Fitting a minibinder to a nitrate reductase chaperone

A surface that mixes oily and charged side chains poses a double problem: a binder must cover the hydrophobic groups while leaving each charge with water or a partner. This mostly helical site on a bacterial nitrate reductase molybdenum cofactor assembly chaperone is such a surface. All structures here are computer models, and their binding outcomes are predicted, not measured.

The target sequence is: MSRFIVGNTFEQLAALLSHPHFNFLDLAQALAETVESKHATRHIRAFLKEVEWLTITDLQELYSKTFDLNPVTSPALSVHLFGVESFKRSHLMVGLLDMYRNASYVSTGESADHMSTVIGFLPCASPVDRKELSTYVILPGLTKMADFLASKNNHYAHLLRAACEIVETEAGKETAYA

The 73-residue starting binder is: MTEKEIEKEKEKYFKKFKKRVEKALKEGKITKEKADKLLDSFKARSNIMFFANDGKMSSEHYDEALKLIDEYN

Co-folded model of the target and the binder:
């Protein structure tokens, strides 16, 4: 099976890093079957092994406890870069919003620096912007989040490690959506 | 670095890049449309790069921006 569409990989990953829908487990399984990295596949399958028996309600509760209201770890990548109250966050948010506008990217429901928003943008980004976002925003933030979740034995640690691997290996590739 | 110092470095690099874009435009190597897009993209990248990297822009990232001037897109 040929996987030449990098944009589909990032769209699938962004969906898995968002509030779970009924197709969440099917989407995770499909991503595990299509990503090129064996390390990413291993992490996704480890995640699935821990969550596949949960109902959708249980999955949504896990997501909310992990990333929403009083979250275990913030889903806003810039918080991990600068802390909650930093002038650097404001400037990064302006840059992200400008990139989204320049590419006509319409995100829904989440802040500009939410992990799912930035990753979902990558298919629309230029190769340079993908590389920079991956290096300076996505990977540093996701790595801190994954490390912290692992220290708490949170199931999402596996998914975030898969996300790091996918972003690291795929961001430099040609995208069907660019 | 302070916010003002980072803004100063950001503006310094933008002026450098803008001169290179304007030269390519004057020499007929790029269109006005491409020149405007290059400047807008550099501004967006600068707000990310200079603040995520504490006022530093690696030579690799600036060189990559210069390569975009020569790309046909």
């Amino acid at each position: 099976m040929s996987r030449f569409i990098v944009g589909n990989t990032f769209e699938q990953l962004a969906a898995l890093l968002s509030h779970p829908h009924f197709n969440f487990l099917d989407l995770a399984q499909a991503l595990a079957e299509t990503v090129e990295s064996k390390h990413a596949t291993r992490h996704i399958r480890a995640f699935l092994k821990e969550v596949e028996w949960l109902t959708i309600t249980d999955l949504q509760e896990l997501y909310s406890k992990t990333f929403d209201l009083n979250p275990v770890t913030s889903p806003a990548l810039s918080v991990h870069l600068f802390g909650v109250e930093s002038f650097k966050r404001s400037h990064l948010m302006v840059g992200l919003l400008d990139m989204y506008r320049n590419a006509s990217y319409v995100s829904t429901g989440e802040s500009a620096d939410h992990m799912s928003t930035v990753i979902g943008f990558l298919p629309c980004a230029s190769p340079v912007d993908r590389k920079e976002l991956s290096t300076y925003v996505i990977l540093p933030g996701l790595t801190k989040m994954a490390d912290f979740l692992a220290s708490k034995n949170n199931h999402y640690a596996h998914l975030l490690r898969a996300a790091c691997e996918i972003v690291e290996t795929e961001a430099g590739k040609e995208t069907a959506y660019a | 670095m302070t916010e003002k110092e980072i803004e100063k470095e950001k503006e310094k690099y933008f002026k450098k890049f803008k001169k290179r874009v304007e030269k390519a435009l004057k020499e007929g190597k790029i269109t006005k449309e491409k020149a405007d897009k290059l400047l807008d993209s550099f501004k967006a990248r600068s707000n990310i790069m200079f603040f995520a990297n504490d006022g530093k822009m690696s030579s690799e990232h600036y060189d990559e921006a210069l390569k975009l001037i020569d790309e046909y897109n």

Every edit changes a binder residue. Each mutant is made from, and compared with, the parent sequence, meaning the best design so far.

F51→E replaces a helix 2 ring that rests against target F87, K88 and H91. The predicted outcome is a loss of binding. No reliable pose emerges, but a carboxylate is probably a poor substitute for a ring among these aromatic neighbors.

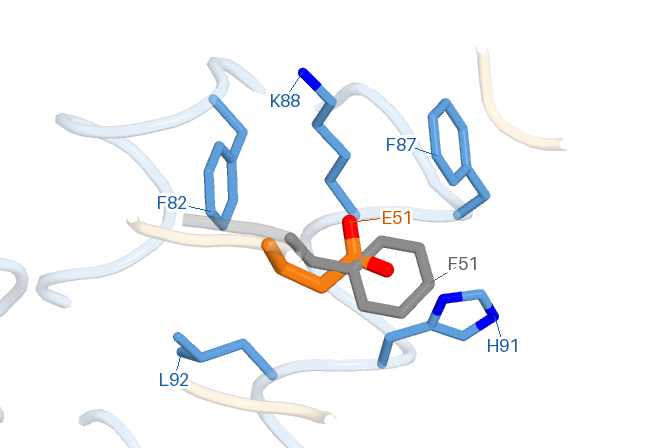
F51→E near target F87, K88 and H91, with the old side chain gray, the new one orange and target residues blue. Dashes in these pictures mark polar contacts in a single prediction; some don't hold up in repeat predictions, and the text doesn't count them.

In E3→Y + D40→H + H61→R + L68→W, the original E3 in helix 1 contacts target F87 and H91, and H61 in helix 3 contacts target E132 and Y136. D40 grazes target N102, while L68 has no steady partner. The modelled bond is about as strong as in the parent sequence, which is retained. R61 forms salt bridges with target D129 and E132, but the pose shifts and binder D54 loses its bridge to target K88, so gains and losses may cancel.

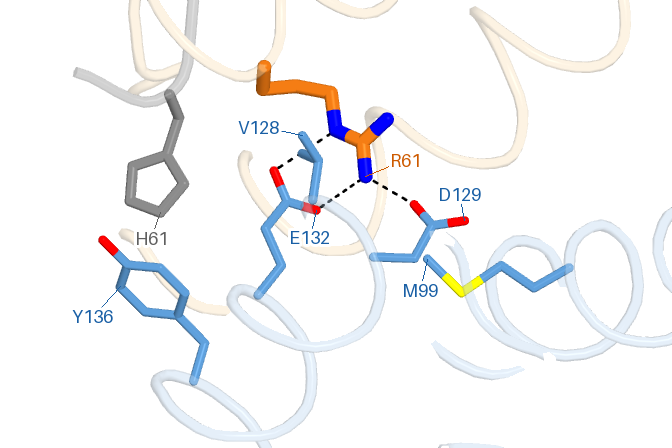
H61→R near target D129, E132 and Y136.

E3→M + R45→Y + N53→S changes E3 along with two helix 2 residues. R45 lies against target M99 and V128 and pairs with target D129 and E132, while N53 touches target Y136. The predicted association deteriorates sharply, with no dependable pose. Losing arginine's charge pairing is a plausible cause, though it is not isolated.

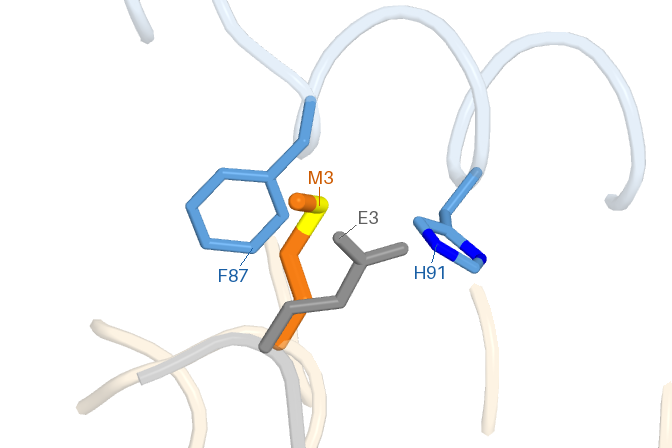
E3→M laid onto the parent's pose, near target F87 and H91.

F51→L + A52→M replaces the ring beside target F87 and enlarges an alanine that skims target F82, L92 and Y136. This mutant is predicted to perform worse than the parent sequence. Its pose is uncertain; leucine may lack the flat face needed, or methionine may fit poorly.

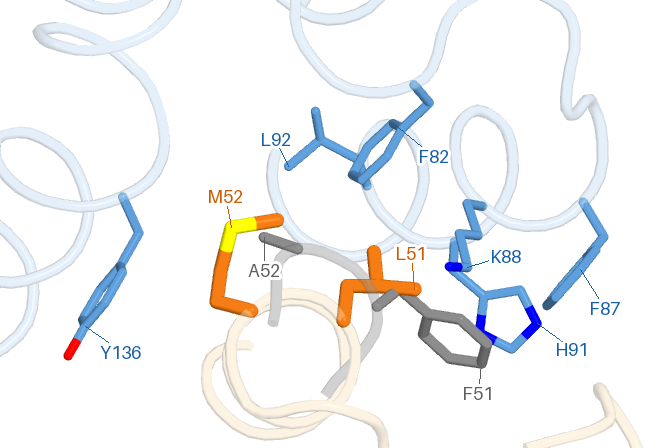
F51→L + A52→M near target F82, F87, H91 and Y136.

D40→Q + N47→K + F51→H + L68→I revisits three positions and adds N47, which brushes the target helix from H91 to D98. The computed outcome is a loss of binding, without a trustworthy pose. Histidine may be too polar to replace F51, although the other edits could contribute.

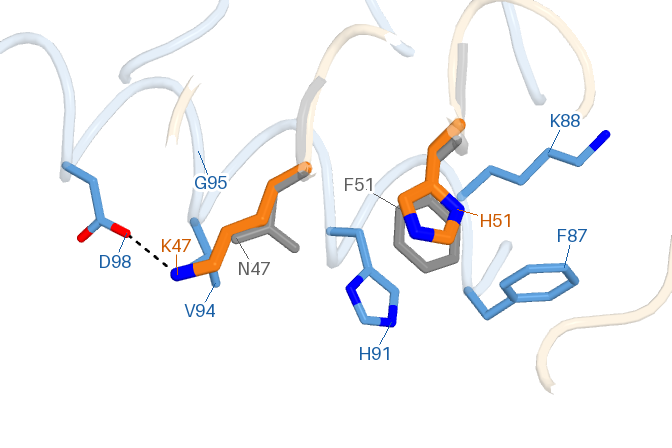
F51→H and N47→K near target F87, H91, V94 and D98.

E3→K + I48→F + L68→R alters E3 and L68 together with I48, which nestles against target G95, L96 and M99. The predicted bond is far weaker than in the parent sequence. No clear pose results, but a rigid ring may not fit where isoleucine approaches the target's glycine so closely.

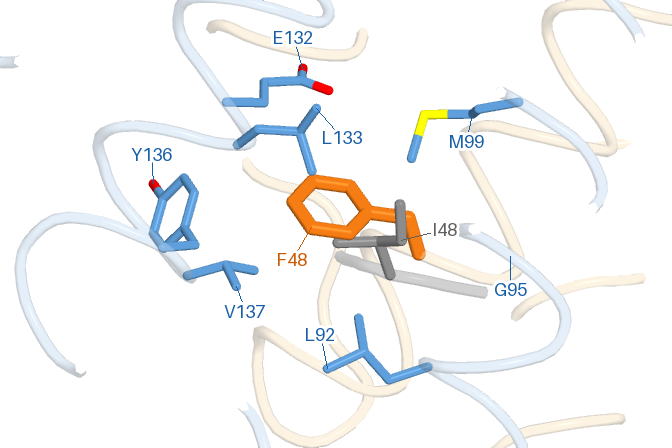
I48→F near target L92, G95, M99 and L133.

E7→A + R45→Q + A52→R changes a glutamate grazing target H91, the arginine paired with target D129 and E132, and the alanine near target F82. The modelled association deteriorates greatly, and the pose is unresolved. Removing a charge from acidic neighbors and putting one among hydrophobic groups could both be costly.

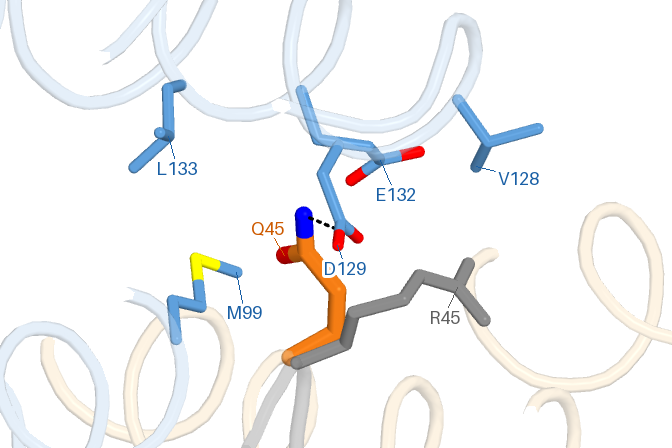
R45→Q near target M99, D129 and E132.

K43→W + H61→S, still made on the starting binder, replaces a lysine with no steady contact and the histidine touching target E132 and Y136. It is predicted to perform better and becomes the parent sequence. S61 hydrogen-bonds to target E132, while W43 only brushes target D98. Binder I48 gains target L92 and binder E64 gains target V128, suggesting closer seating, though neither edit can be credited alone.

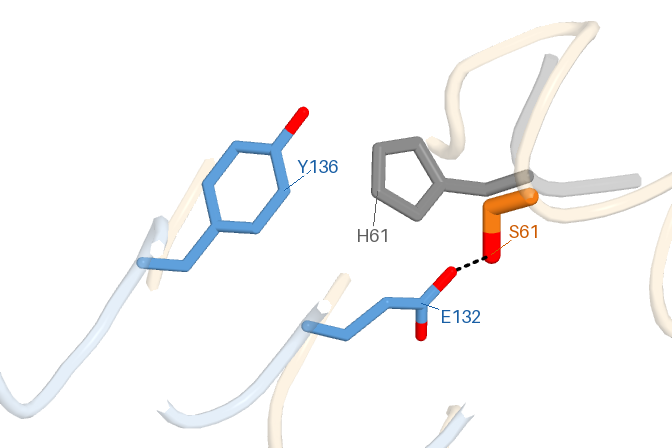
H61→S near target E132 and Y136.

N47→E lengthens a side chain that only skims target H91, V94, G95 and their neighbors. The predicted outcome is no real change in binding, and the edit is not kept. E47 lies against those three residues and hydrogen-bonds to target H91. However, binder E7 loses its hydrogen bond to that histidine and binder R45 its bridge to target E132, perhaps offsetting the gain.

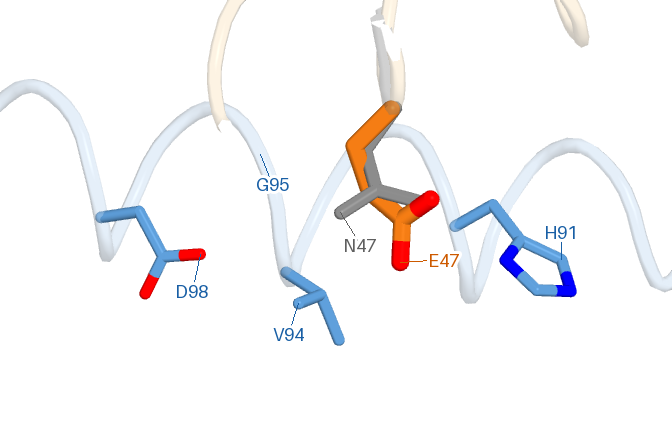
N47→E near target H91, V94 and G95.

S41→E replaces a helix 2 serine in light contact with target N102 and D129. The computed bond is stronger than in the parent sequence, so the edit is carried forward. E41 itself only grazes target N102. The backbone of binder D40 now hydrogen-bonds to that asparagine, and binder R45 gains target M99 while losing its bridge to target E132. The benefit therefore appears indirect.

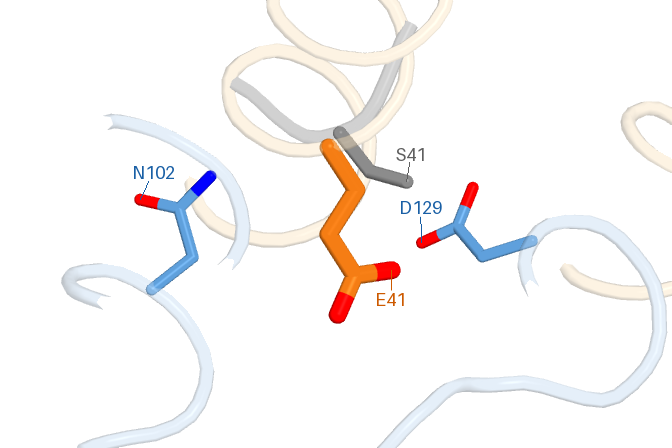
S41→E near target N102 and D129.

N47→E + A52→L + E64→D changes the loose contacts near target H91 and F82, plus a helix 3 glutamate resting on target V128. The modelled association seems to improve, and all three edits are kept. E47 again hydrogen-bonds to target H91, L52 presses against target F82 and Y136, and D64 pairs with target K131 despite the nearby negative charge of target E132. Since N47→E was neutral earlier, leucine filling hydrophobic space or the new salt bridge may explain the gain.

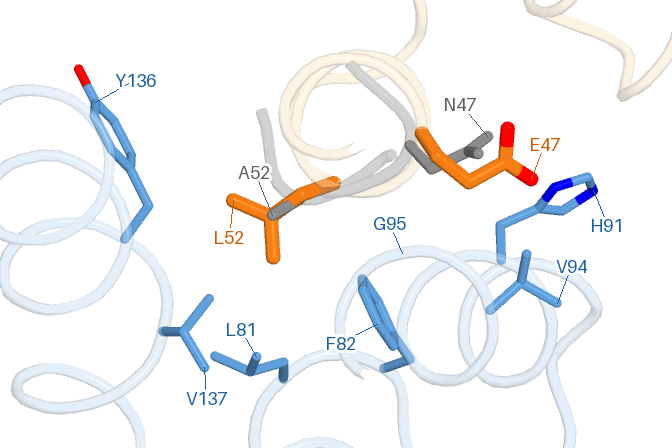
N47→E and A52→L near target F82, H91, V94 and Y136.

M49→R + N53→Y + D64→F replaces a methionine lying against target E132, L133 and Y136, an asparagine grazing that tyrosine, and the partner of target K131. The mutant is predicted to perform far worse than the parent sequence. R49 bridges to target E132, Y53 meets target Y136, and F64 touches target V128. These contacts probably cannot repay the lost methionine packing and aspartate salt bridge.

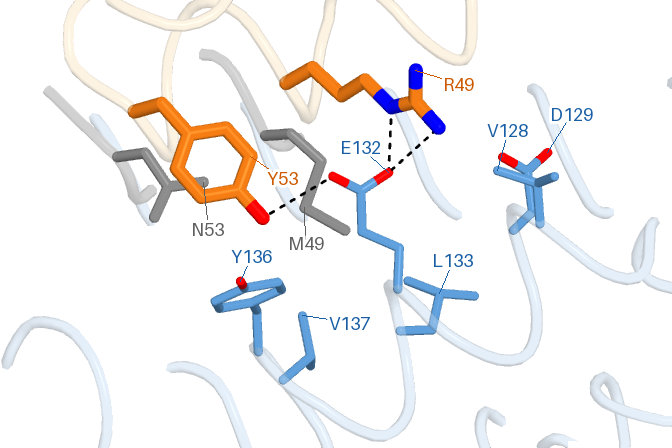
M49→R and N53→Y near target E132, L133 and Y136.

L68→E puts a charge in place of a helix 3 leucine that now rests on target V128. The predicted outcome is a large loss of binding. No reliable pose is available, though giving up hydrophobic contact may be costly in this particular parent.

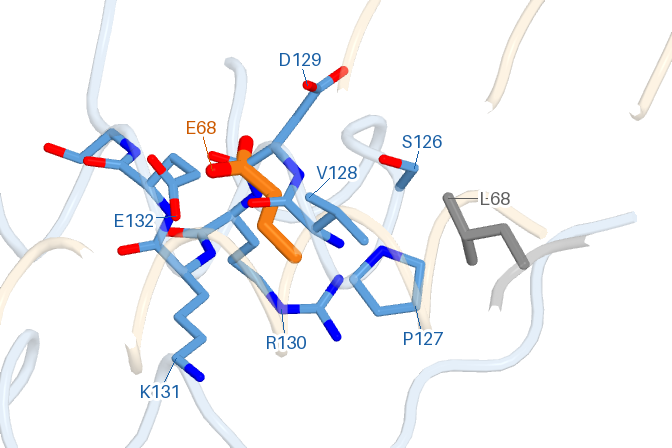
L68→E laid onto the parent's pose, near target S126, V128 and D129.

Y13→F + F14→L + Y62→W + L68→E combines the same edit beside target V128 with changes to three residues in helices 1 and 3 that lack steady target contact. The predicted bond is stronger than in the parent sequence, and all four edits carry forward. E68 still touches target V128 and hydrogen-bonds to target S126. The other three remain off the interface; they may adjust the binder's helices to accommodate glutamate, but the contacts do not explain the reversal.

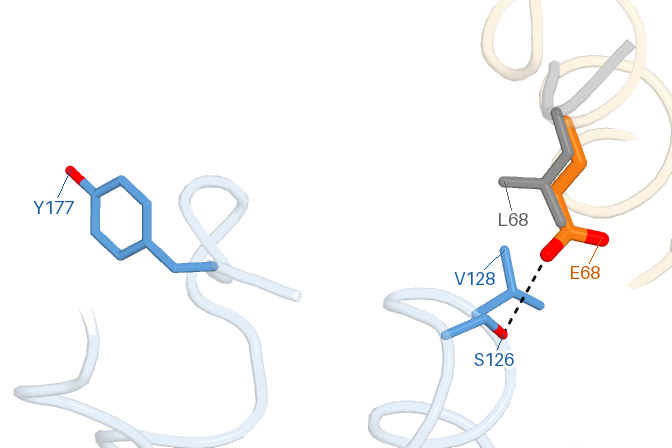
L68→E near target S126, V128 and Y177.

A44→I + R45→V + E47→P alters helix 2 where A44 meets target D98 and M99, R45 pairs with target D129, and E47 hydrogen-bonds to target H91. The computed association deteriorates severely, leaving no credible pose. Crowding, a lost salt bridge and proline's disruption of the helix are all possible causes.

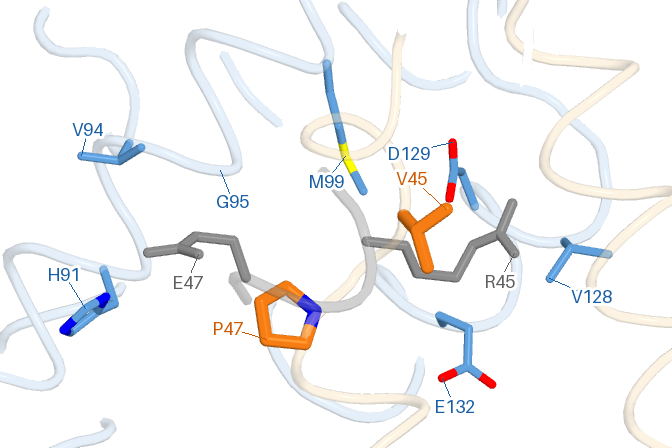
E47→P and R45→V laid onto the parent's pose, near target H91, M99 and D129.

R45→Y + I48→N + F51→S + N53→V replaces residues whose target partners include D129, L92, F87 and Y136, respectively. This mutant is predicted to perform far worse than the parent sequence. Its pose is undefined, probably because much of the hydrophobic face disappears along with a charge pair.

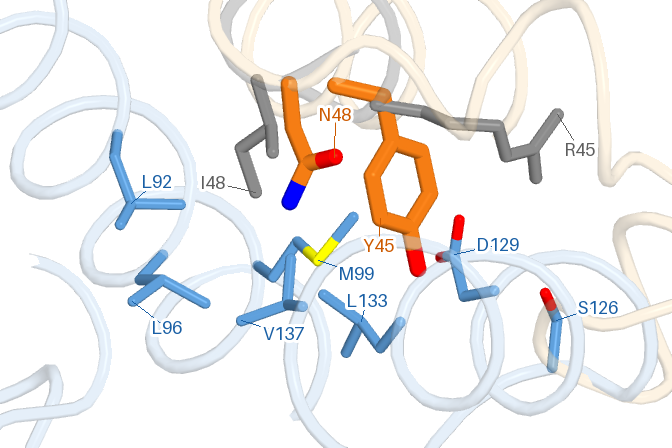
R45→Y and I48→N laid onto the parent's pose, near target L92, L96, M99 and D129.

The best design carries Y13→F + F14→L + S41→E + K43→W + N47→E + A52→L + H61→S + Y62→W + E64→D + L68→E. Its interface is modelled with confidence, and it is predicted to bind far better than the start.

Its sequence is: MTEKEIEKEKEKFLKKFKKRVEKALKEGKITKEKADKLLDEFWARSEIMFFLNDGKMSSESWDDALKEIDEYN

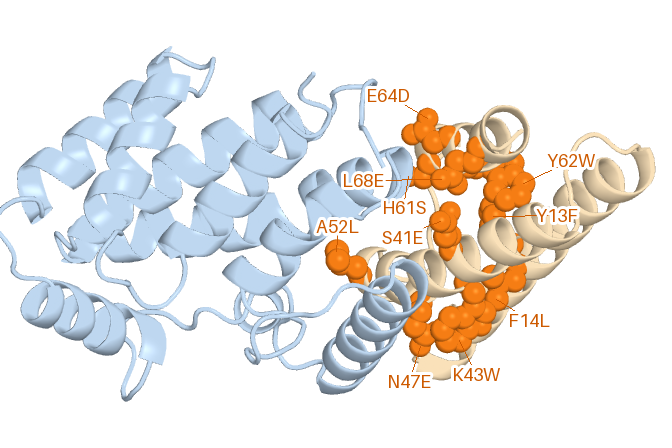
The whole complex, with the target pale blue, the binder pale orange and side chains that differ from the start as orange spheres.

The predictions favor a hydrophobic face on binder helix 2: isoleucine at 48 against target L92, G95, L96 and M99, methionine at 49 against target L133 and Y136, phenylalanine at 51 beside target F87 and H91, and leucine at 52 against target F82 and Y136. Around it they favor matched polar groups, with binder R45, D54 and D64 pairing with target D129, K88 and K131, and binder E47 and S61 hydrogen-bonding to target H91 and E132. Glutamate is also favored at 41, but at 68 only alongside the accompanying edits away from the interface. Although most of the evidence comes from combined edits, the predictions argue against replacing binder R45, I48 or F51, adding charge to the hydrophobic face, or putting proline in the binding helix.